# Mutating a minibinder against a DjlA domain protein from Massilia

The target is the co-chaperone DjlA N-terminal domain-containing protein from Massilia.

Target sequence: MPPNPSIASIRAGLLDEMAAYMERCAEDPDSEPPYGKAEIDECARILDAYAAAIDNLPKPADRAAIMKEVERVVVALNEFDDRAGGVIETEERERLCDIIYLIAKDAGLEADEDITEQWRDW

Starting binder sequence: PLPERVQAAIAAVEARAKRAAIRHGGELSREEFEELVRDIFDQVVRKYRFRGRLSPAEVAELYAIGPALIARLVEKYGQ

In silico complex, binder last:
Amino acid sequence: MPPNPSIASIRAGLLDEMAAYMERCAEDPDSEPPYGKAEIDECARILDAYAAAIDNLPKPADRAAIMKEVERVVVALNEFDDRAGGVIETEERERLCDIIYLIAKDAGLEADEDITEQWRDW
Amino acid sequence: PLPERVQAAIAAVEARAKRAAIRHGGELSREEFEELVRDIFDQVVRKYRFRGRLSPAEVAELYAIGPALIARLVEKYGQ
Repeated sequence: MPPNPSIASIRAGLLDEMAAYMERCAEDPDSEPPYGKAEIDECARILDAYAAAIDNLPKPADRAAIMKEVERVVVALNEFDDRAGGVIETEERERLCDIIYLIAKDAGLEADEDITEQWRDW
Repeated sequence: PLPERVQAAIAAVEARAKRAAIRHGGELSREEFEELVRDIFDQVVRKYRFRGRLSPAEVAELYAIGPALIARLVEKYGQ
């Protein structure tokens, strides 16, 4: 299935800003980039796996099944962040949480709260 | 001398505050930068606590020094 255009735009914005931030830090003699291209690509793969898992759920998707996939992606991002030494910052967190929520919402989840909070350590 | 884990958390907060200053290129007011540094502090403490890397006493110590640490980082890296 093609992704929701709003989600695709947020995903592209996240990855583009990560690349730009990496480059700004690499050019500054007083700083080091928080991540490289490999980490940006891994982040994209984690999000794409989550989107595919949600898309493959039986329809209409059960709330518990959606939340299990949310748990899975949040835990994957915890492990990614830990391996890379704490690469998810405020700006990444906001967009990641938006993407996770919007994919879940498009699958039928109704929630008013941060659905990632209970598992998220970033 | 502060415990090693508390020192590590402080260093992580400073590294992220420095990167935040670069990321925003001086576009934030001092007050806006302070709010960002406070958020960074809270998130570093959250991550270390969530992962079991800080005892309750170490968390309490971080929160005791937090205001002074935040003020110092805002002075060092803010506009």

Every structure here is a computer prediction, and every outcome is calculated from the modelled interface rather than measured.

## Step 1: R to Y at position 53

Binder R53 sits in a loop and forms a salt bridge with target D82. Which way does predicted affinity move with tyrosine here?

Prediction: It stays about level, so the starting design remains the incumbent, the best design so far.

Y53 makes no steady contact. Binder R51 also loses its bridge to target D82, while binder L36 gains packing against target T90. The bridge from position 53 appears dispensable.

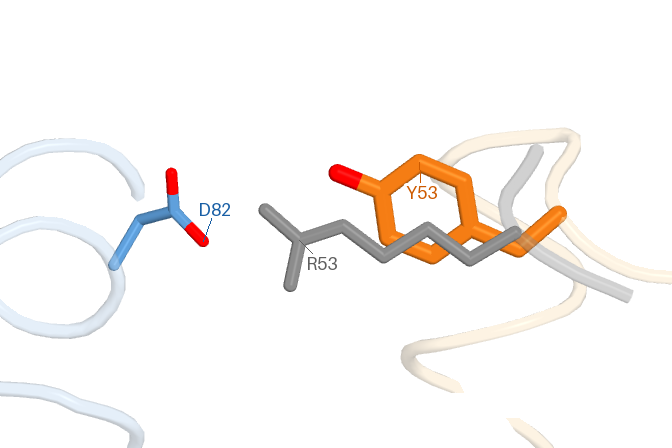
R to Y at position 53 near target D82, with the old side chain gray, the new one orange and target residues blue. These views use one predicted model apiece and draw its polar contacts as dashes; the text follows the consensus of the predictions, so the two can differ.

## Step 2: K to R at position 47

Binder K47, on helix 2, pairs with target D81 and rests against D121. Would an arginine variant be preferred over the incumbent?

Prediction: No; neither is expected to bind better, and K47 stays.

R47 keeps the salt bridge and reaches target G86 and the I88 backbone, but lies near the positive R93. Binder I22, D39 and R46 each lose a contact, so gains and losses may cancel.

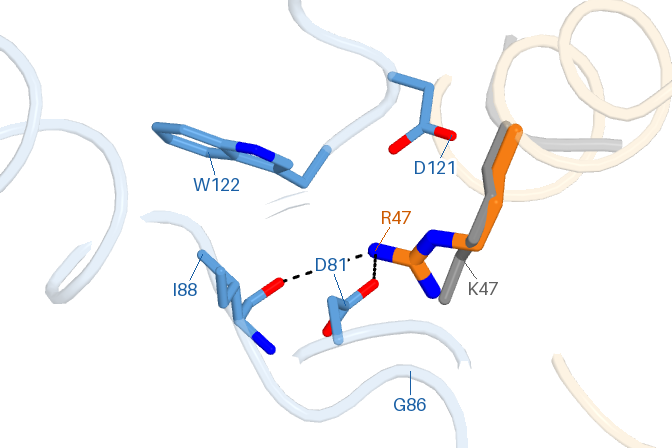
K to R at position 47, with target D81, G86, I88 and D121.

## Step 3: R to H at position 53

Histidine replaces the binder's loop arginine that pairs with target D82. If the budget covers only variants predicted to improve binding, does this one qualify?

Prediction: It doesn't; computed binding is essentially flat, and R53 stays.

Like tyrosine, histidine finds no lasting partner. Binder L36 picks up target T90, and binder I22 leaves target S31. Again, position 53 seems to contribute little.

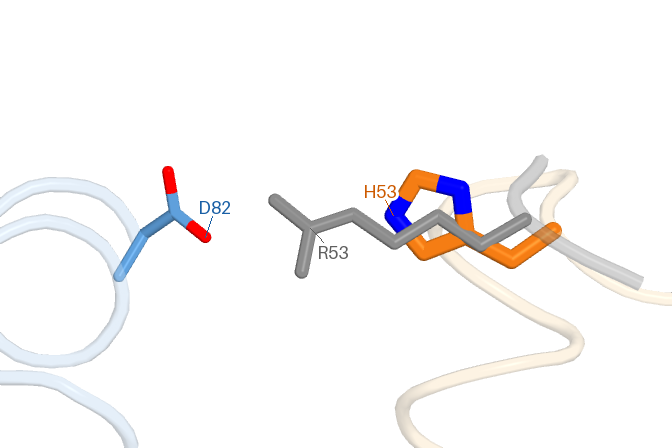
R to H at position 53, with target D82.

## Step 4: R to V at position 16

Binder R16, on helix 1, lies close to another positive side chain, target R93. In which direction does valine move the modelled affinity?

Prediction: Neither way to speak of, and the incumbent holds.

V16 removes the like-charge pairing and packs against target E89. The binder also loses packing on target S31 and W119 and a salt bridge to E117, which may offset any relief.

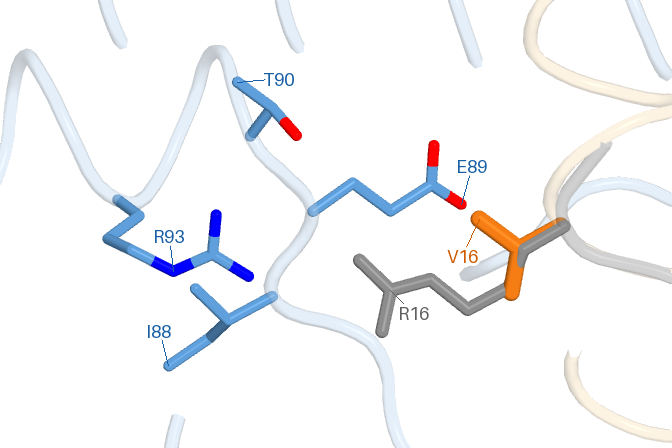
R to V at position 16, with target I88, E89, T90 and R93.

## Step 5: H to K at position 24

Binder H24, at the end of helix 1, hydrogen-bonds to target E91. Would lysine be the better choice for engaging the target?

Prediction: No, the incumbent is expected to bind better and is kept.

The variant cannot be placed reliably on the target, so its contacts offer no explanation. Lysine could in principle pair with glutamate, but histidine's compact ring may fit this spot better.

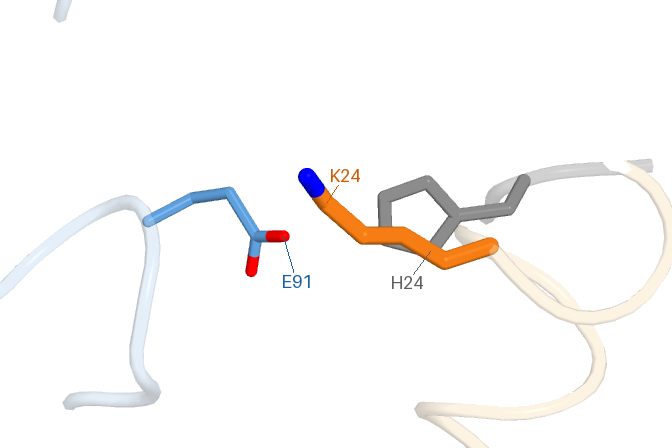
H to K at position 24, with target E91.

## Step 6: R to Q at position 16

Glutamine replaces binder R16, the arginine beside target R93. Does it earn a place on a budget reserved for predicted improvements?

Prediction: It does; computed binding rises sharply, and the Q16 design becomes the incumbent.

Q16 packs against target E89, and binder L36 against target T90. Binder I22 loses target S31, binder R23 its bridge to target E89, and binder R46 its bond to the target E117 backbone. Charge relief probably helps, but valine offers that too, so glutamine's length and polarity may also matter.

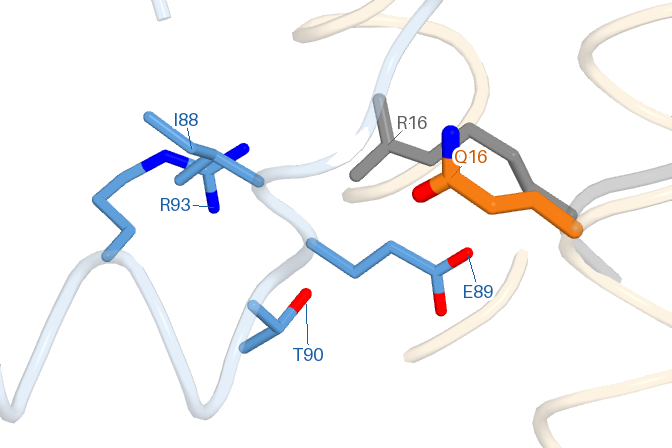
R to Q at position 16, with target I88, E89, T90 and R93.

## Step 7: G to P at position 25

Binder G25, in the loop after helix 1, only grazes target R24. Where does predicted affinity go with proline?

Prediction: Downward, so G25 is retained.

P25 has no stable contact with the target. With so little contact at stake, the cause may lie in the backbone: glycine permits turns that proline's ring forbids.

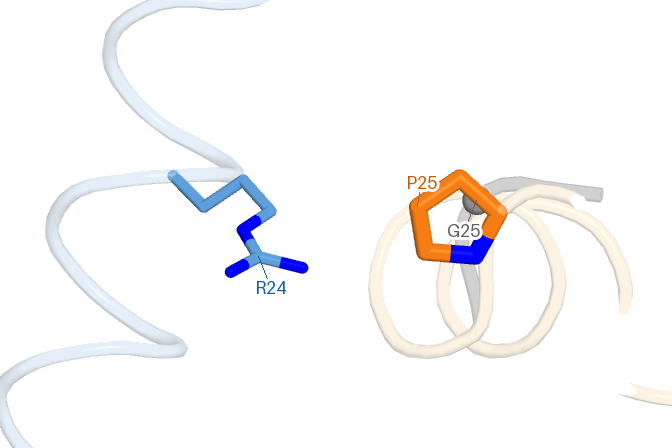
G to P at position 25, with target R24.

## Step 8: R to M at position 23

Binder R23, on helix 1, forms salt bridges with target E91 and E92, packs against Y21 and E91, and makes a backbone hydrogen bond to R24. Would methionine be preferred?

Prediction: No, the incumbent binds far better in the model and stays.

No trustworthy bound arrangement emerges for the variant. Methionine is long but uncharged, which suggests that this acidic patch needs a positive partner.

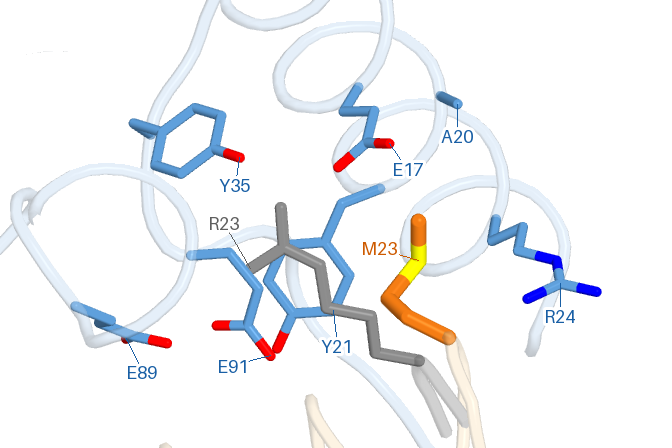
R to M at position 23, with target E17, Y21, R24, E89 and E91.

## Step 9: Q to N at position 16

Binder Q16 lies against target E89. With funds only for variants expected to bind better, does asparagine qualify?

Prediction: It doesn't; modelled binding falls steeply, and Q16 is kept.

The variant's position on the target is uncertain, leaving no contacts to interpret. Asparagine carries the same amide on a chain one carbon shorter, so reach may matter, as may its poorer fit to a helix.

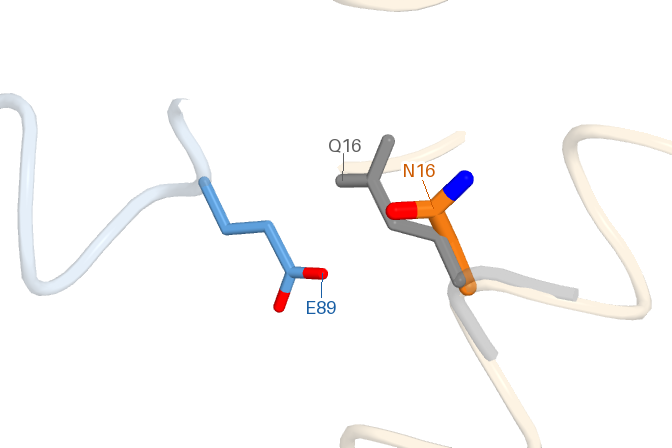
Q to N at position 16, with target E89.

## Step 10: I to E at position 22

In the incumbent, I22 on helix 1 packs against target R24 and D28 and makes a backbone hydrogen bond to R24. Which way does glutamate shift the computed affinity?

Prediction: Far downward, so I22 stays.

E22 merely brushes target Y21. Binder R19 trades packing on target C25 for E89, and binder R23 gains a hydrogen bond to target Y35. The likely costs are lost packing and a negative charge introduced near target D28.

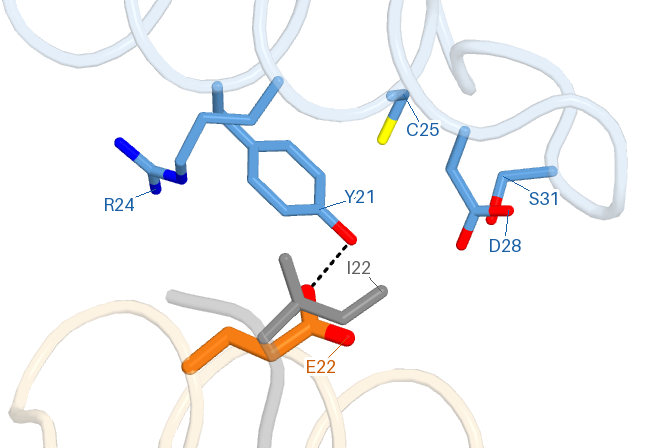
I to E at position 22, with target Y21, R24, C25 and D28.

## Step 11: F to L at position 50

Binder F50, on helix 2, leans on target D121. Would a leucine variant be chosen over the incumbent?

Prediction: Yes, it is expected to bind far better. The new incumbent carries both Q16 and L50.

L50 touches the same target residue and nothing is gained elsewhere, so the contacts do not explain the improvement. Perhaps a smaller hydrophobic side chain fits more comfortably than an aromatic ring.

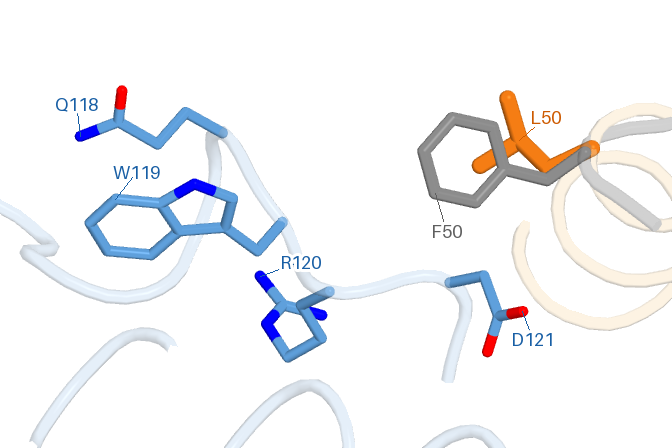
F to L at position 50, with target Q118, W119, R120 and D121.

## Step 12: L to Q at position 50

Glutamine takes the place of binder L50, which packs against target D121. Is it worth funding if only predicted gains count?

Prediction: It isn't; computed binding drops a long way, and L50 remains.

Q50 still meets target D121, although binder I22 loses its backbone hydrogen bond to target R24. Taken with phenylalanine, this suggests that the position favors a side chain both nonpolar and moderate in size.

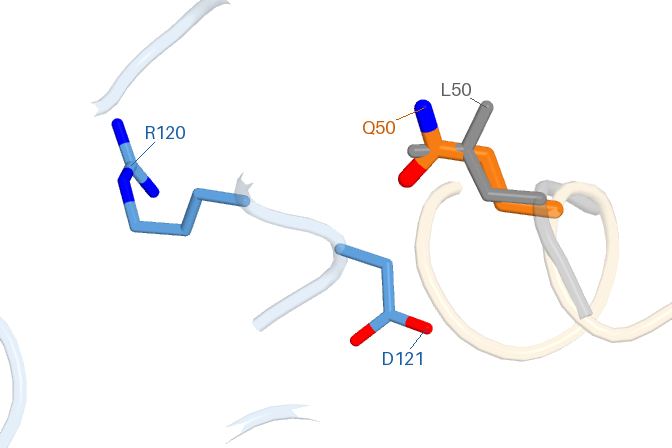
L to Q at position 50, with target R120 and D121.

## Step 13: R to S at position 19

Binder R19, on helix 1, lies against target Y21, C25 and P34 and forms a salt bridge with E89. How does predicted affinity respond to serine?

Prediction: It falls greatly, and the incumbent stands.

S19 hydrogen-bonds to target Y21 and E89 and still packs against Y21, but binder I22 loses its hold on target R24 and D28. New contacts elsewhere with target E91 and W122 do not compensate. Arginine probably supplies both charge and a long packing surface.

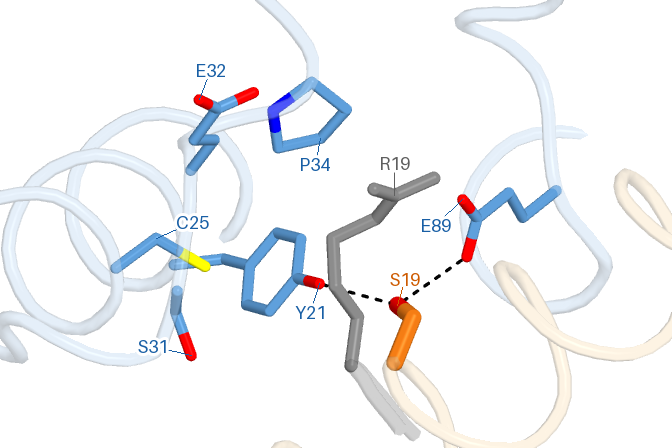
R to S at position 19, with target Y21, C25, P34 and E89.

## Step 14: R to M at position 51

Binder R51, on helix 2, packs and forms salt bridges with target D81, D82 and D121, and hydrogen-bonds to the N78 backbone. Would methionine be favored for engaging the target?

Prediction: No, the incumbent has much stronger modelled binding and is retained.

M51 keeps only the packing against target D82. A neutral side chain apparently cannot replace a guanidinium group among these aspartates.

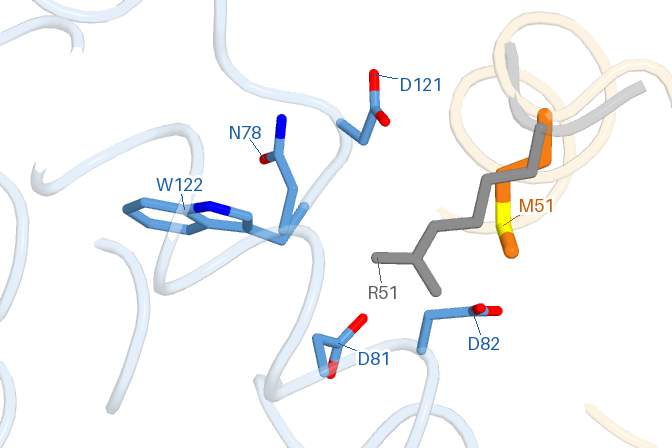
R to M at position 51, with target N78, D81, D82 and D121.

## Step 15: K to R at position 18

Binder K18, on helix 1, touches target D30 and S31 and hydrogen-bonds to the D30 backbone. Does arginine make the cut when only predicted improvements are affordable?

Prediction: It doesn't; expected binding is about the same, and K18 stays.

R18 keeps the contacts with target D30, drops S31, and adds salt bridges to D28 and D30. Bridges to a loop may gain little if water competes for the charges.

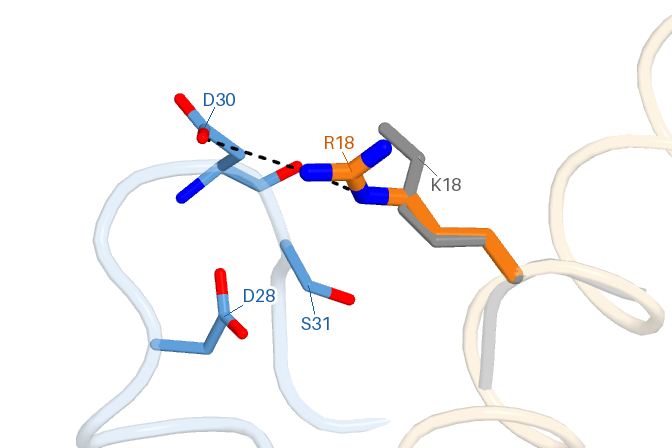
K to R at position 18, with target D28, D30 and S31.

## Step 16: Q to D at position 43

Binder Q43, on helix 2, rests against target R93. Which direction does modelled affinity take with aspartate?

Prediction: Steeply downward, so Q43 is kept.

D43 forms a salt bridge with target R93 and a hydrogen bond to T90, and helix 1 gains contacts with target C25 and E91. However, binder L36 leaves target T90, and binder R51 loses its bridge to target D82. An extra negative charge may suit its nearest neighbor yet be unwelcome on a largely acidic surface.

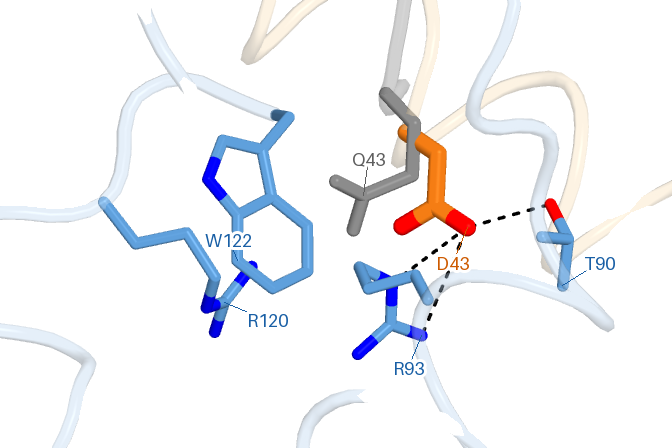
Q to D at position 43, with target T90, R93, R120 and W122.

## Step 17: K to E at position 47

Binder K47 forms a salt bridge with target D81. Would a glutamate variant be preferred over the incumbent?

Prediction: No, the incumbent is computed to bind better and remains.

E47 puts a negative charge beside target D81. Binder R51 loses its bridge to target D82, though binder Q43 gains a hydrogen bond to the target W122 backbone. Since arginine is tolerated here, charge seems to matter more than exact shape.

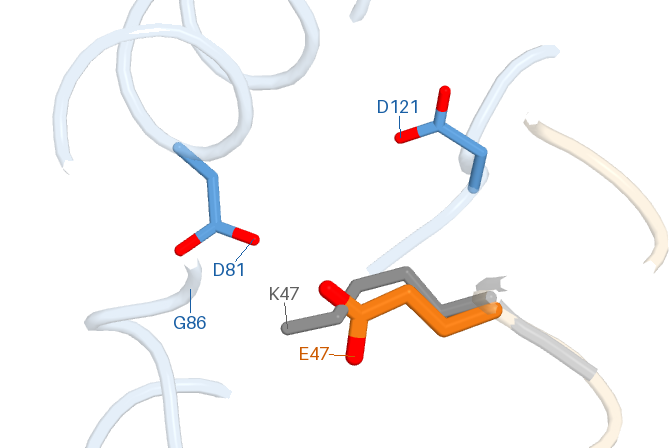
K to E at position 47, with target D81, G86 and D121.

## Step 18: R to D at position 46

Binder R46, on helix 2, pairs with target E117 and hydrogen-bonds to the backbone of target R120, close to that residue's positive charge. On a budget limited to predicted gains, does aspartate qualify?

Prediction: It doesn't; modelled binding is much weaker, and R46 stays.

D46 holds no steady contact, probably being too short and of the same charge as target E117. Binder Q43 and K47 gain hydrogen bonds, but binder I22, L36 and R51 each lose a contact, and binder R23 nears the positive target R24.

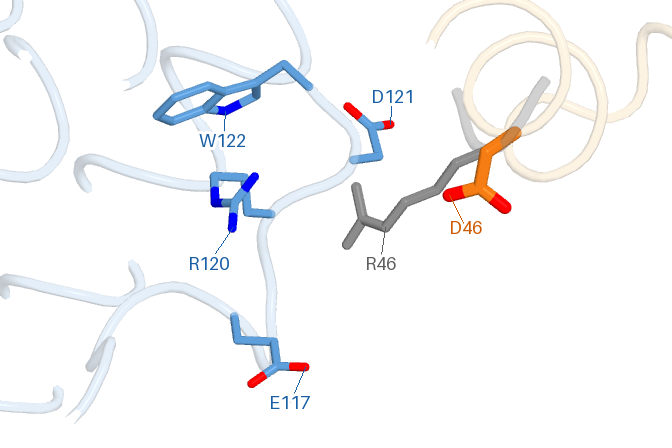
R to D at position 46, with target E117, R120, D121 and W122.

## The final design

The best design carries R to Q at position 16 and F to L at position 50. It is predicted to bind far better than the start, and its interface is modelled with confidence.

Final binder sequence: PLPERVQAAIAAVEAQAKRAAIRHGGELSREEFEELVRDIFDQVVRKYRLRGRLSPAEVAELYAIGPALIARLVEKYGQ

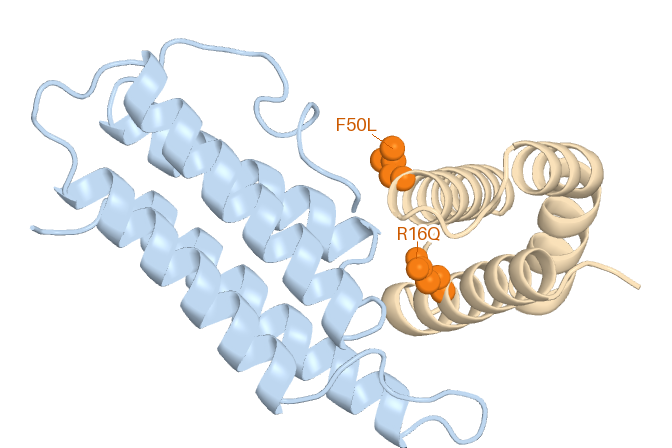
The final complex, with the target pale blue, the binder pale orange and the side chains that differ from the start as orange spheres.

## What this target wants from a binder

The predictions favor long, positive side chains facing the target's acidic patches. On binder helix 1, R19 pairs with target E89 and R23 with target E17 and E92, and both pack against target Y21. On binder helix 2, R46 meets target E117, and R51 meets target D81, D82 and D121. Lysine and arginine serve about equally at binder positions 18 and 47, while position 53 tolerates losing its charge.

Between these charges, the models favor particular uncharged binder residues: glutamine at 16, leucine at 50, isoleucine at 22 and glutamine at 43. Histidine at 24 and glycine at 25 also fare better than the replacements tried.

The predictions argue against acidic residues at binder positions 22, 43, 46 and 47, against neutral replacements for the arginines at 19, 23 and 51, and against a shorter amide at 16 or a polar side chain at 50. They also caution that an added salt bridge need not improve computed binding, so each mutation is best judged across the whole interface.